A protein surface crowded with arginines, with acidic residues and small nonpolar patches scattered among them, poses a difficult chemical problem: any partner must displace water from charged groups and compensate for its loss. Such a site, on the molybdopterin synthase sulfur carrier subunit from unclassified Acidobacteriota, was the target for an antibody Fv. Nothing was measured in the laboratory: all structures were predicted, and each effect was judged from a computed score for the interface.

The target sequence was: MTVSVLLFARYREAAGTPSVEVEVPANATLADVWDRVRARIPSLRREERPMFSCDRAYARGDRALTGHEEIAVFPPVSGG

The starting Fv was: VH: QVQLQESGAEVMKPGASVKISCKATGYIDSDYSIEWMKQRPGGGLEYIGEIYPGDGSTYYNEKFKGKATFTADTSSNTAYMQLSSLTSEDSAVYYCARSYYTPDYWGQGTTLTVSS VL: DIELTQSPATLSVTPGDSVSLSCRASQSVLDFLHWYQQKSHEPPRLLIKYASARLSGIPSRFSGSGSGTDFTLSINSVETEDFGMYFCGQGYTYNVTFGGGTKLEIK

Structure prediction before any mutation:
Amino acid sequence: MTVSVLLFARYREAAGTPSVEVEVPANATLADVWDRVRARIPSLRREERPMFSCDRAYARGDRALTGHEEIAVFPPVSGG
Amino acid sequence: QVQLQESGAEVMKPGASVKISCKATGYIDSDYSIEWMKQRPGGGLEYIGEIYPGDGSTYYNEKFKGKATFTADTSSNTAYMQLSSLTSEDSAVYYCARSYYTPDYWGQGTTLTVSS
Amino acid sequence: DIELTQSPATLSVTPGDSVSLSCRASQSVLDFLHWYQQKSHEPPRLLIKYASARLSGIPSRFSGSGSGTDFTLSINSVETEDFGMYFCGQGYTYNVTFGGGTKLEIK
Repeated sequence: MTVSVLLFARYREAAGTPSVEVEVPANATLADVWDRVRARIPSLRREERPMFSCDRAYARGDRALTGHEEIAVFPPVSGG
Repeated sequence: QVQLQESGAEVMKPGASVKISCKATGYIDSDYSIEWMKQRPGGGLEYIGEIYPGDGSTYYNEKFKGKATFTADTSSNTAYMQLSSLTSEDSAVYYCARSYYTPDYWGQGTTLTVSS
Repeated sequence: DIELTQSPATLSVTPGDSVSLSCRASQSVLDFLHWYQQKSHEPPRLLIKYASARLSGIPSRFSGSGSGTDFTLSINSVETEDFGMYFCGQGYTYNVTFGGGTKLEIK
């Protein structure tokens, strides 16, 4: 299935676009989606794992998807 | 389901090089990485790094730069790790894993023994 | 690198006891903390991902909790097949790290 992922902050800048579409298997999780995004955008491969939003609420990476969700990824707040 | 099959155990002398293979079968999407881990006897796991076979790009943990080299052959769905200038400190079990299906898709491990 | 500190190093119990294993991170890893079981001569087996999500086929006596820096793996009513090593691992950063492990052994 194809999912659309909204990119925020430095992810948006690194990708050069506010969103990206990726193909994932049926019953993919949010973490699987991020792995597809970083595979397609090499500049994201060394980033810390993102915080996820799914349908405008914080979501865990192990959340399974149906393909109709609004997905957003954004960098966690730096601890430094 | 993804399965990762590693090459067999190796006994090597100090100063030699060895190449360990990791063949992926099942779900073989070009947008994955192969990660490599080291485990010494009685010790914990150490992350060596990863390779993206689709574009050949690699990341190495600083501790293993110069020691480990990753390559991949996409026509055979096989990733390789070469360890150079072997010492007794390299004696360990080496695992490959596909990051896409995080640790559930570990290879069976390759035991490397470096002895004189 | 993010250091993961597991305690205790060894936990000696009788089957039927309930136990808790601790993993503490040197900085927040959000919920990107995973628990593995490893028996002799086997690769690690993922039990819990993302702090609390039990994988399919893992017995319900295993549960995980925590976020940020403090994480716990709980085993309710330990069975004989549960003895072995337990590791936590973090996937928050690209430079993955693992804890030193807790050995669960028969008393």

Residues were numbered sequentially along each chain, and those without a VH or VL label belong to the target. Each candidate was compared with the baseline, the best design up to that point.

The first candidate changed VH Asp29 to Phe, and predicted binding was greatly reduced. This CDR-H1 aspartate had lain against Arg36 and formed a salt bridge with it, whereas the variant could not be placed reliably on the target. The loss of charge pairing was a likely cause, since a phenyl ring cannot neutralize a guanidinium group.

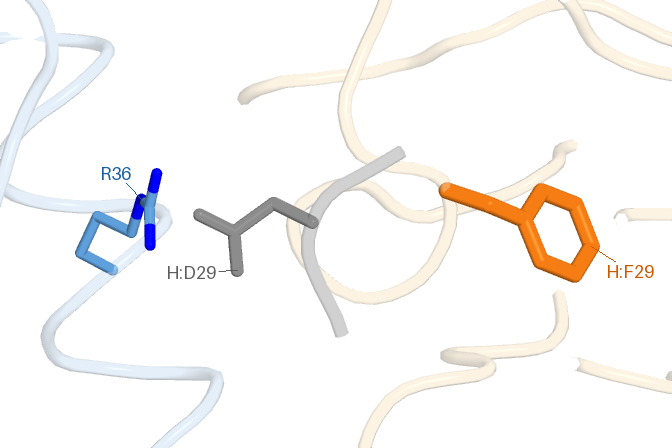
VH Asp29 to Phe beside Arg36, with the old side chain in gray, the new one in orange and the target in blue. In every panel, a dashed line is a polar contact in that particular model; the text counts only contacts that most of the models share.

Combining VH Asp29 to Phe with VL Phe32 to Trp was also predicted to impair binding severely. VL Phe32, in CDR-L1, had rested against Arg49. No dependable complex emerged, and because the VH substitution was damaging alone, the tryptophan could not be judged.

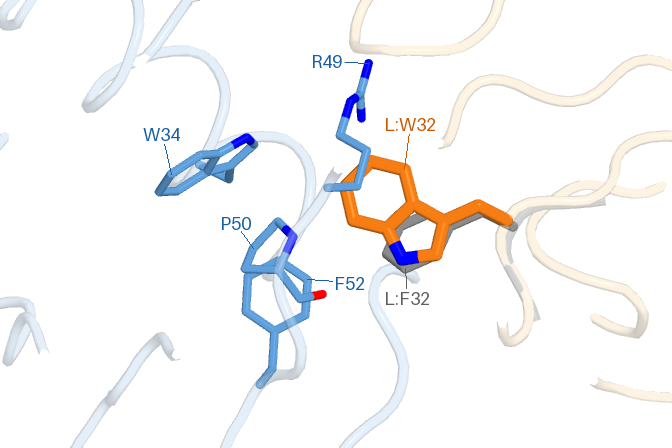
VL Phe32 to Trp, with target Trp34, Arg49, Pro50 and Phe52.

A candidate carrying VH Tyr27 to Ile and VL Tyr50 to Phe was inferior by the score. VH Tyr27 had made no persistent target contact, while VL Tyr50, in CDR-L2, had covered Ala31, Gly61 and Asp62 and shared a backbone hydrogen bond with Arg60. The new binding geometry was uncertain, and either substitution might have been responsible.

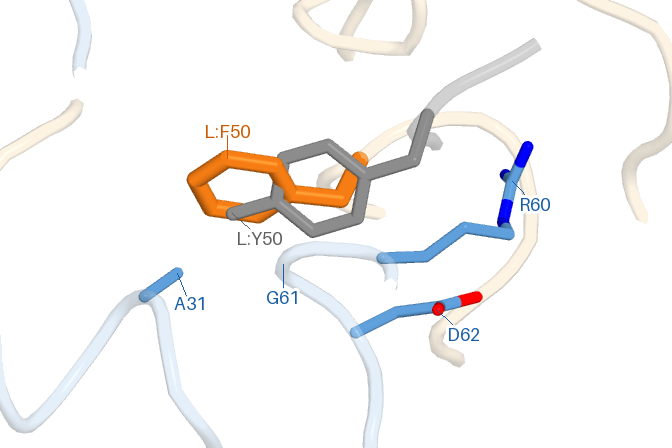
VL Tyr50 to Phe, with target Ala31, Arg60, Gly61 and Asp62.

With VL Asp31 to Gly, predicted binding was improved. This CDR-L1 position gave up its salt bridge to Arg60 and made no lasting contact in return. Elsewhere, VL Lys49 gained a salt bridge to Asp32 and VL Ser52 a hydrogen bond to Asp62, while VH Tyr100 left Asp35 and VL Tyr50 lost its bond to Arg60. A small, flexible glycine may have let neighboring residues settle more favorably. The substitution was carried forward.

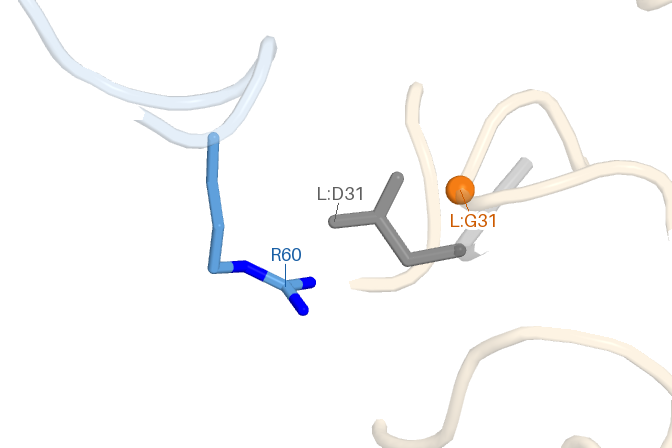
VL Asp31 to Gly beside target Arg60.

Changing VH Tyr52 to Arg and VH Tyr101 to Phe was expected to reduce affinity. VH Tyr52, in CDR-H2, had packed against Ala39 and Arg45; the arginine hydrogen-bonded to the Ala39 backbone but put a positive charge near Arg45. The CDR-H3 ring at VH 101 moved from Pro25, Asp32 and Arg36 to Arg38, Ala39 and Arg45. As the Fv shifted, VH Asp31 lost its salt bridge to Arg36, and VH Asp55 and VH Ser57 their bonds to Arg45. Charge repulsion plausibly contributed.

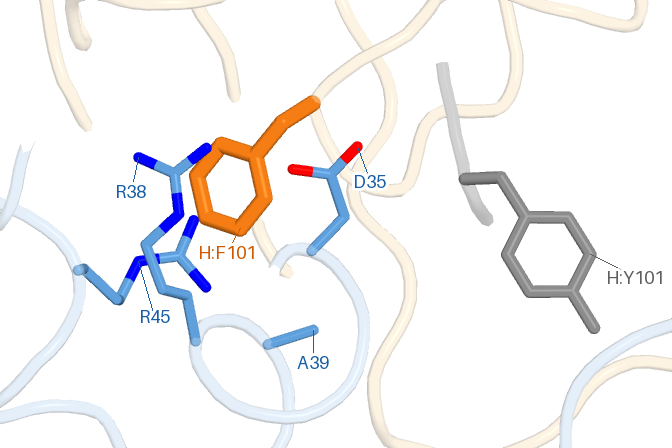
VH Tyr101 to Phe, with target Asp35, Arg38, Ala39 and Arg45.

The framework substitution VL Lys49 to Gly was predicted to be harmful. It removed the recently gained salt bridge to Asp32 and left the docking ambiguous, suggesting that this ion pair helped to position the baseline.

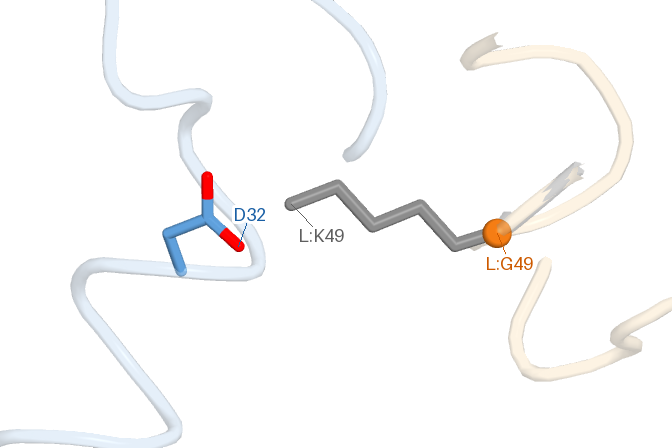
VL Lys49 to Gly beside target Asp32.

Predicted binding was sharply reduced by VH Tyr52 to Phe together with VL Lys49 to Pro. The original residues had engaged Ala39 and Arg45, and Asp32, respectively, and no credible arrangement replaced those contacts. Proline removed the charge and may have strained the framework, although its effect was not isolated.

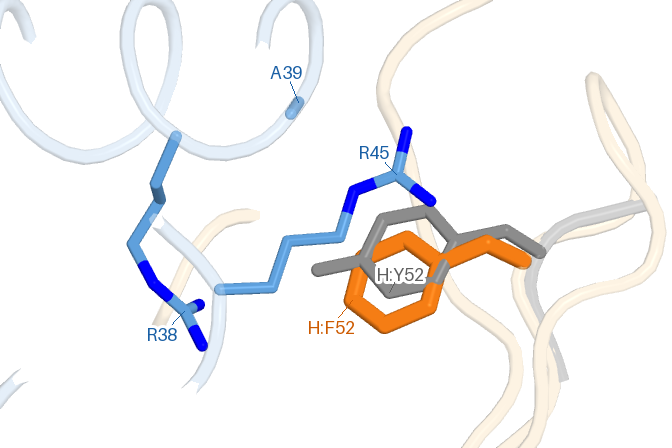
VH Tyr52 to Phe, with target Arg38, Ala39 and Arg45.

On its own, VH Tyr52 to Trp was inferior to this baseline by the score. An indole could in principle have covered Ala39 and Arg45 as the tyrosine had, but the complex was too poorly defined for contacts to explain the result.

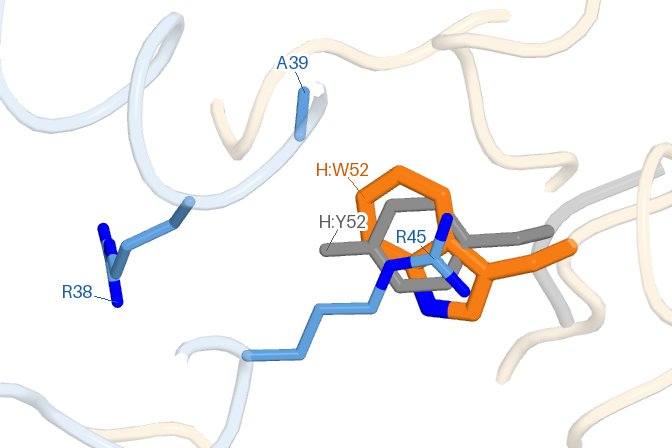
VH Tyr52 to Trp, with target Arg38, Ala39 and Arg45.

The pair VH Asp31 to Phe and VH Asp55 to Trp was predicted to be very harmful. VH Asp31 had paired with Arg36 and touched Ala39, and VH Asp55 had paired with Arg45. The variant found no convincing orientation, probably because two complementary charges had been exchanged for bulky neutral rings.

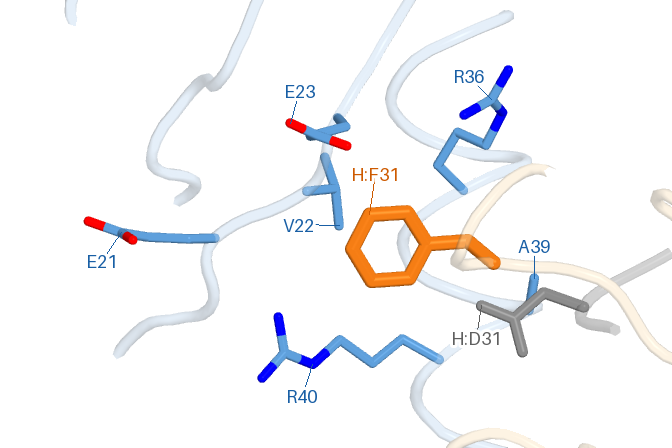
VH Asp31 to Phe, with target residues including Arg36, Ala39 and Arg40.

VL Tyr92 to Phe, in CDR-L3, left predicted binding essentially unchanged. The hydrogen bond to Glu48 and the packing against Arg49 disappeared, but the ring still lay on Glu48 and Pro76, and the main-chain bond to Arg49 survived. VH Tyr101 also gained contact with Ala31, and VL Tyr50 with Gly61. The hydroxyl thus seemed dispensable, though the baseline kept its tyrosine.

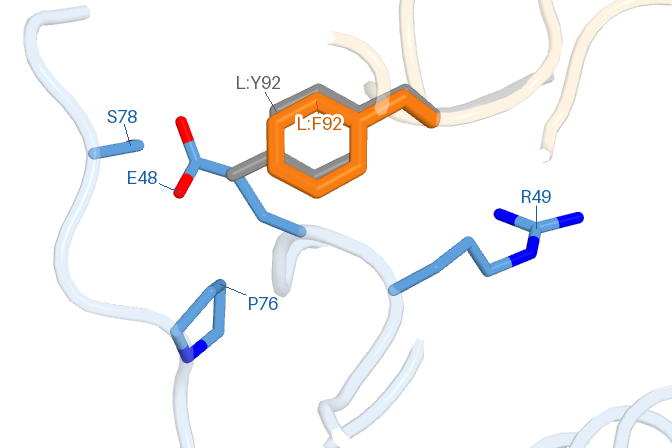
VL Tyr92 to Phe, with target Glu48, Arg49, Pro76 and Ser78.

Introducing VH Tyr52 to Asp with VH Tyr101 to Asn was expected to reduce affinity markedly. One ring had covered Ala39 and Arg45, and the other Pro25, Asp32 and Arg36. No trustworthy pose remained, perhaps because short polar side chains could not supply the same packing surface.

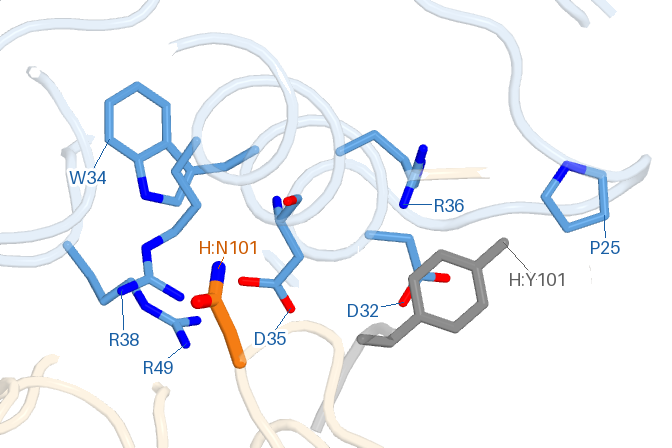
VH Tyr101 to Asn, with target residues including Pro25, Asp32 and Arg36.

The candidate with VL Phe32 to Tyr and VL Gly91 to Asn was far superior by the score. The ring at VL 32 stayed on Arg49, exchanged contact with Phe52 for Pro50, and gained a hydrogen bond to the Pro50 backbone. The asparagine, in CDR-L3, kept glycine's backbone bond to Arg49 and added packing against that residue. A hydroxyl satisfying a backbone carbonyl and a closer fit around the arginine could each have helped. Both substitutions entered the baseline.

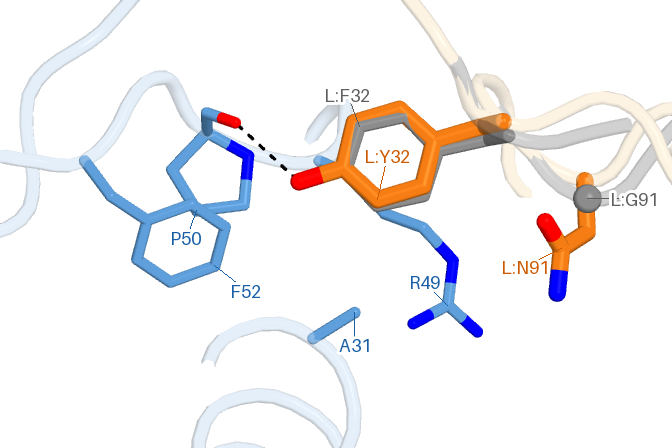
VL Phe32 to Tyr and VL Gly91 to Asn, with target Ala31, Arg49, Pro50 and Phe52.

Next, VL Tyr32 to Leu with VL Tyr94 to Lys was predicted to impair binding strongly. Leucine could not reproduce the hydrogen bond to Pro50, and lysine put a positive charge where a CDR-L3 ring had rested on Arg46. Either might explain the result, but the new interface was unresolved.

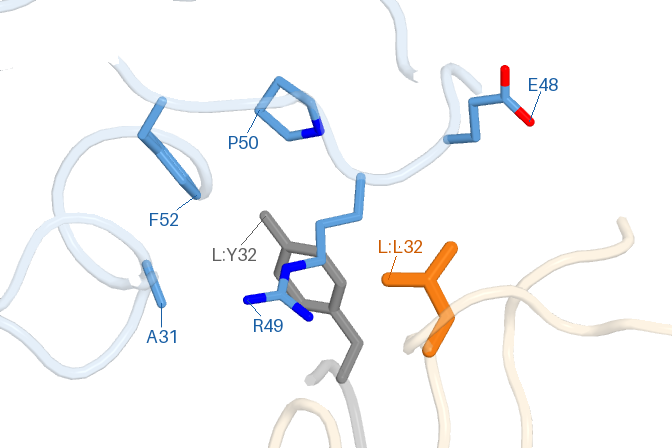
VL Tyr32 to Leu, with target residues including Arg49, Pro50 and Phe52.

When VH Tyr52 to Glu accompanied VL Leu30 to Ala, predicted binding was much reduced. In this baseline the tyrosine had hydrogen-bonded to Arg38 besides covering Ala39 and Arg45, and the leucine had touched Pro76. The variant lacked a reliable binding mode; an added negative charge apparently did not make up for the lost nonpolar surface.

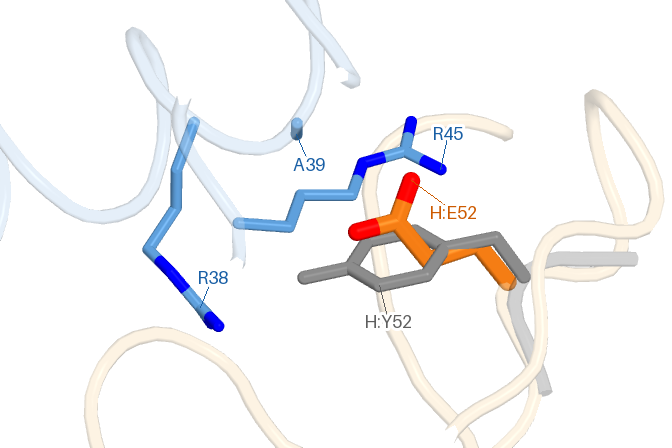
VH Tyr52 to Glu, with target Arg38, Ala39 and Arg45.

Together, VL Tyr50 to Lys and VL Tyr92 to Pro were predicted to be harmless but brought no clear gain. The lysine kept contact with Ala31, left Asp62, and formed salt bridges to Asp32 and Asp35. The proline traded contacts with Glu48, Arg49 and Pro76 for a backbone hydrogen bond to Arg38. The Fv shifted, breaking the bonds from VH Glu50 and VH Tyr52 to Arg38 and from VH Ser57 to Arg45. Gains and losses appeared to cancel, and neither substitution was retained.

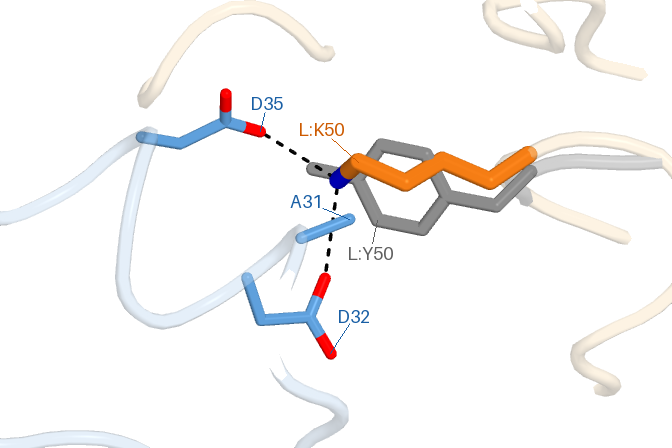
VL Tyr50 to Lys, with target Ala31, Asp32 and Asp35.

Pairing VH Tyr52 to Trp with VL Tyr94 to Phe was expected to enhance affinity, and both were adopted. The tryptophan lay against Ala39 and Arg45 without the hydrogen bond to Arg38, the phenylalanine remained on Arg46, and VH Asp31 regained contact with Ala39. The same tryptophan had been unfavorable earlier, so the gain may have come from VL Phe94 or depended on the intervening changes at VL 32 and 91. The contacts did not distinguish these possibilities.

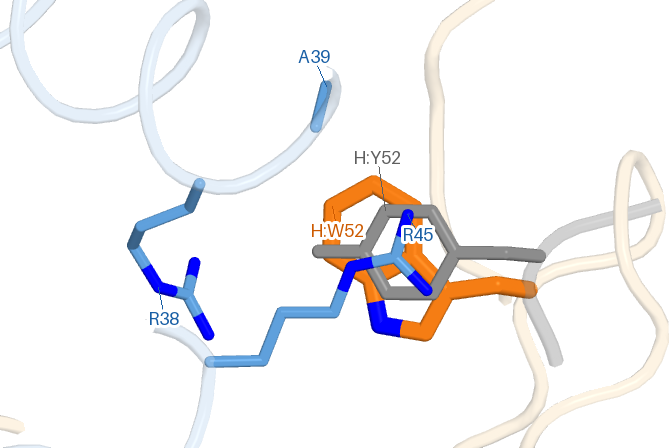
VH Tyr52 to Trp, alongside target Arg38, Ala39 and Arg45.

A candidate bearing VL Tyr50 to Val and VL Asn91 to Tyr was far inferior by the score. Valine still touched Ala31 and Asp62 but lacked the backbone bond to Arg60, while the new tyrosine kept the backbone bond to Arg49 without packing against it. The salt bridge from VH Glu50 to Arg38 and the hydrogen bond from VL Tyr92 to Glu48 were also lost, suggesting that the altered side-chain sizes disturbed the wider interface.

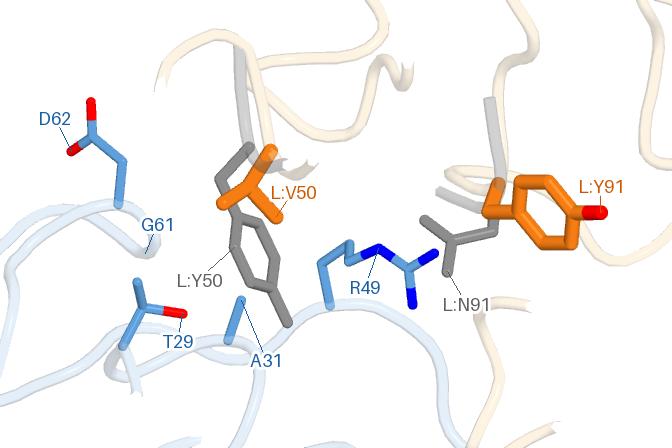
VL Tyr50 to Val and VL Asn91 to Tyr, with target residues including Ala31, Arg49 and Asp62.

The best design therefore carried VH Tyr52 to Trp and, in VL, Asp31 to Gly, Phe32 to Tyr, Gly91 to Asn and Tyr94 to Phe. Its interface was modelled with confidence, and its predicted binding was greatly improved over the start.

Its sequence was: VH: QVQLQESGAEVMKPGASVKISCKATGYIDSDYSIEWMKQRPGGGLEYIGEIWPGDGSTYYNEKFKGKATFTADTSSNTAYMQLSSLTSEDSAVYYCARSYYTPDYWGQGTTLTVSS VL: DIELTQSPATLSVTPGDSVSLSCRASQSVLGYLHWYQQKSHEPPRLLIKYASARLSGIPSRFSGSGSGTDFTLSINSVETEDFGMYFCGQNYTFNVTFGGGTKLEIK

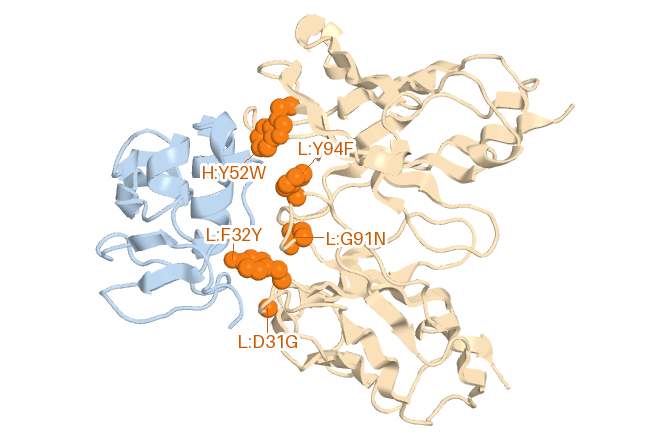
The final complex, with the target in pale blue, the Fv in pale orange and the substituted side chains as orange spheres.

Overall, the predictions favored meeting this target's arginines with both carboxylates and aromatic rings. VH Asp29, Glu50 and Asp55 paired with target Arg36, Arg38 and Arg45, respectively, although only the first was tested alone. Rings at VH 52 and 101 and at VL 32, 50, 92 and 94 supplied packing, and the largest gain came jointly from VL Tyr32 and VL Asn91 around Arg49 and Pro50. Hydroxyls appeared optional at VL 92 and 94, and glycine was preferred to a salt-bridging aspartate at VL 31. The predictions argued against exchanging the VH aspartates for rings or removing VL Lys49 and, on the weaker evidence of paired substitutions, against charge at VH 52 or VL 94, leucine at VL 32 and a bulky ring at VL 91.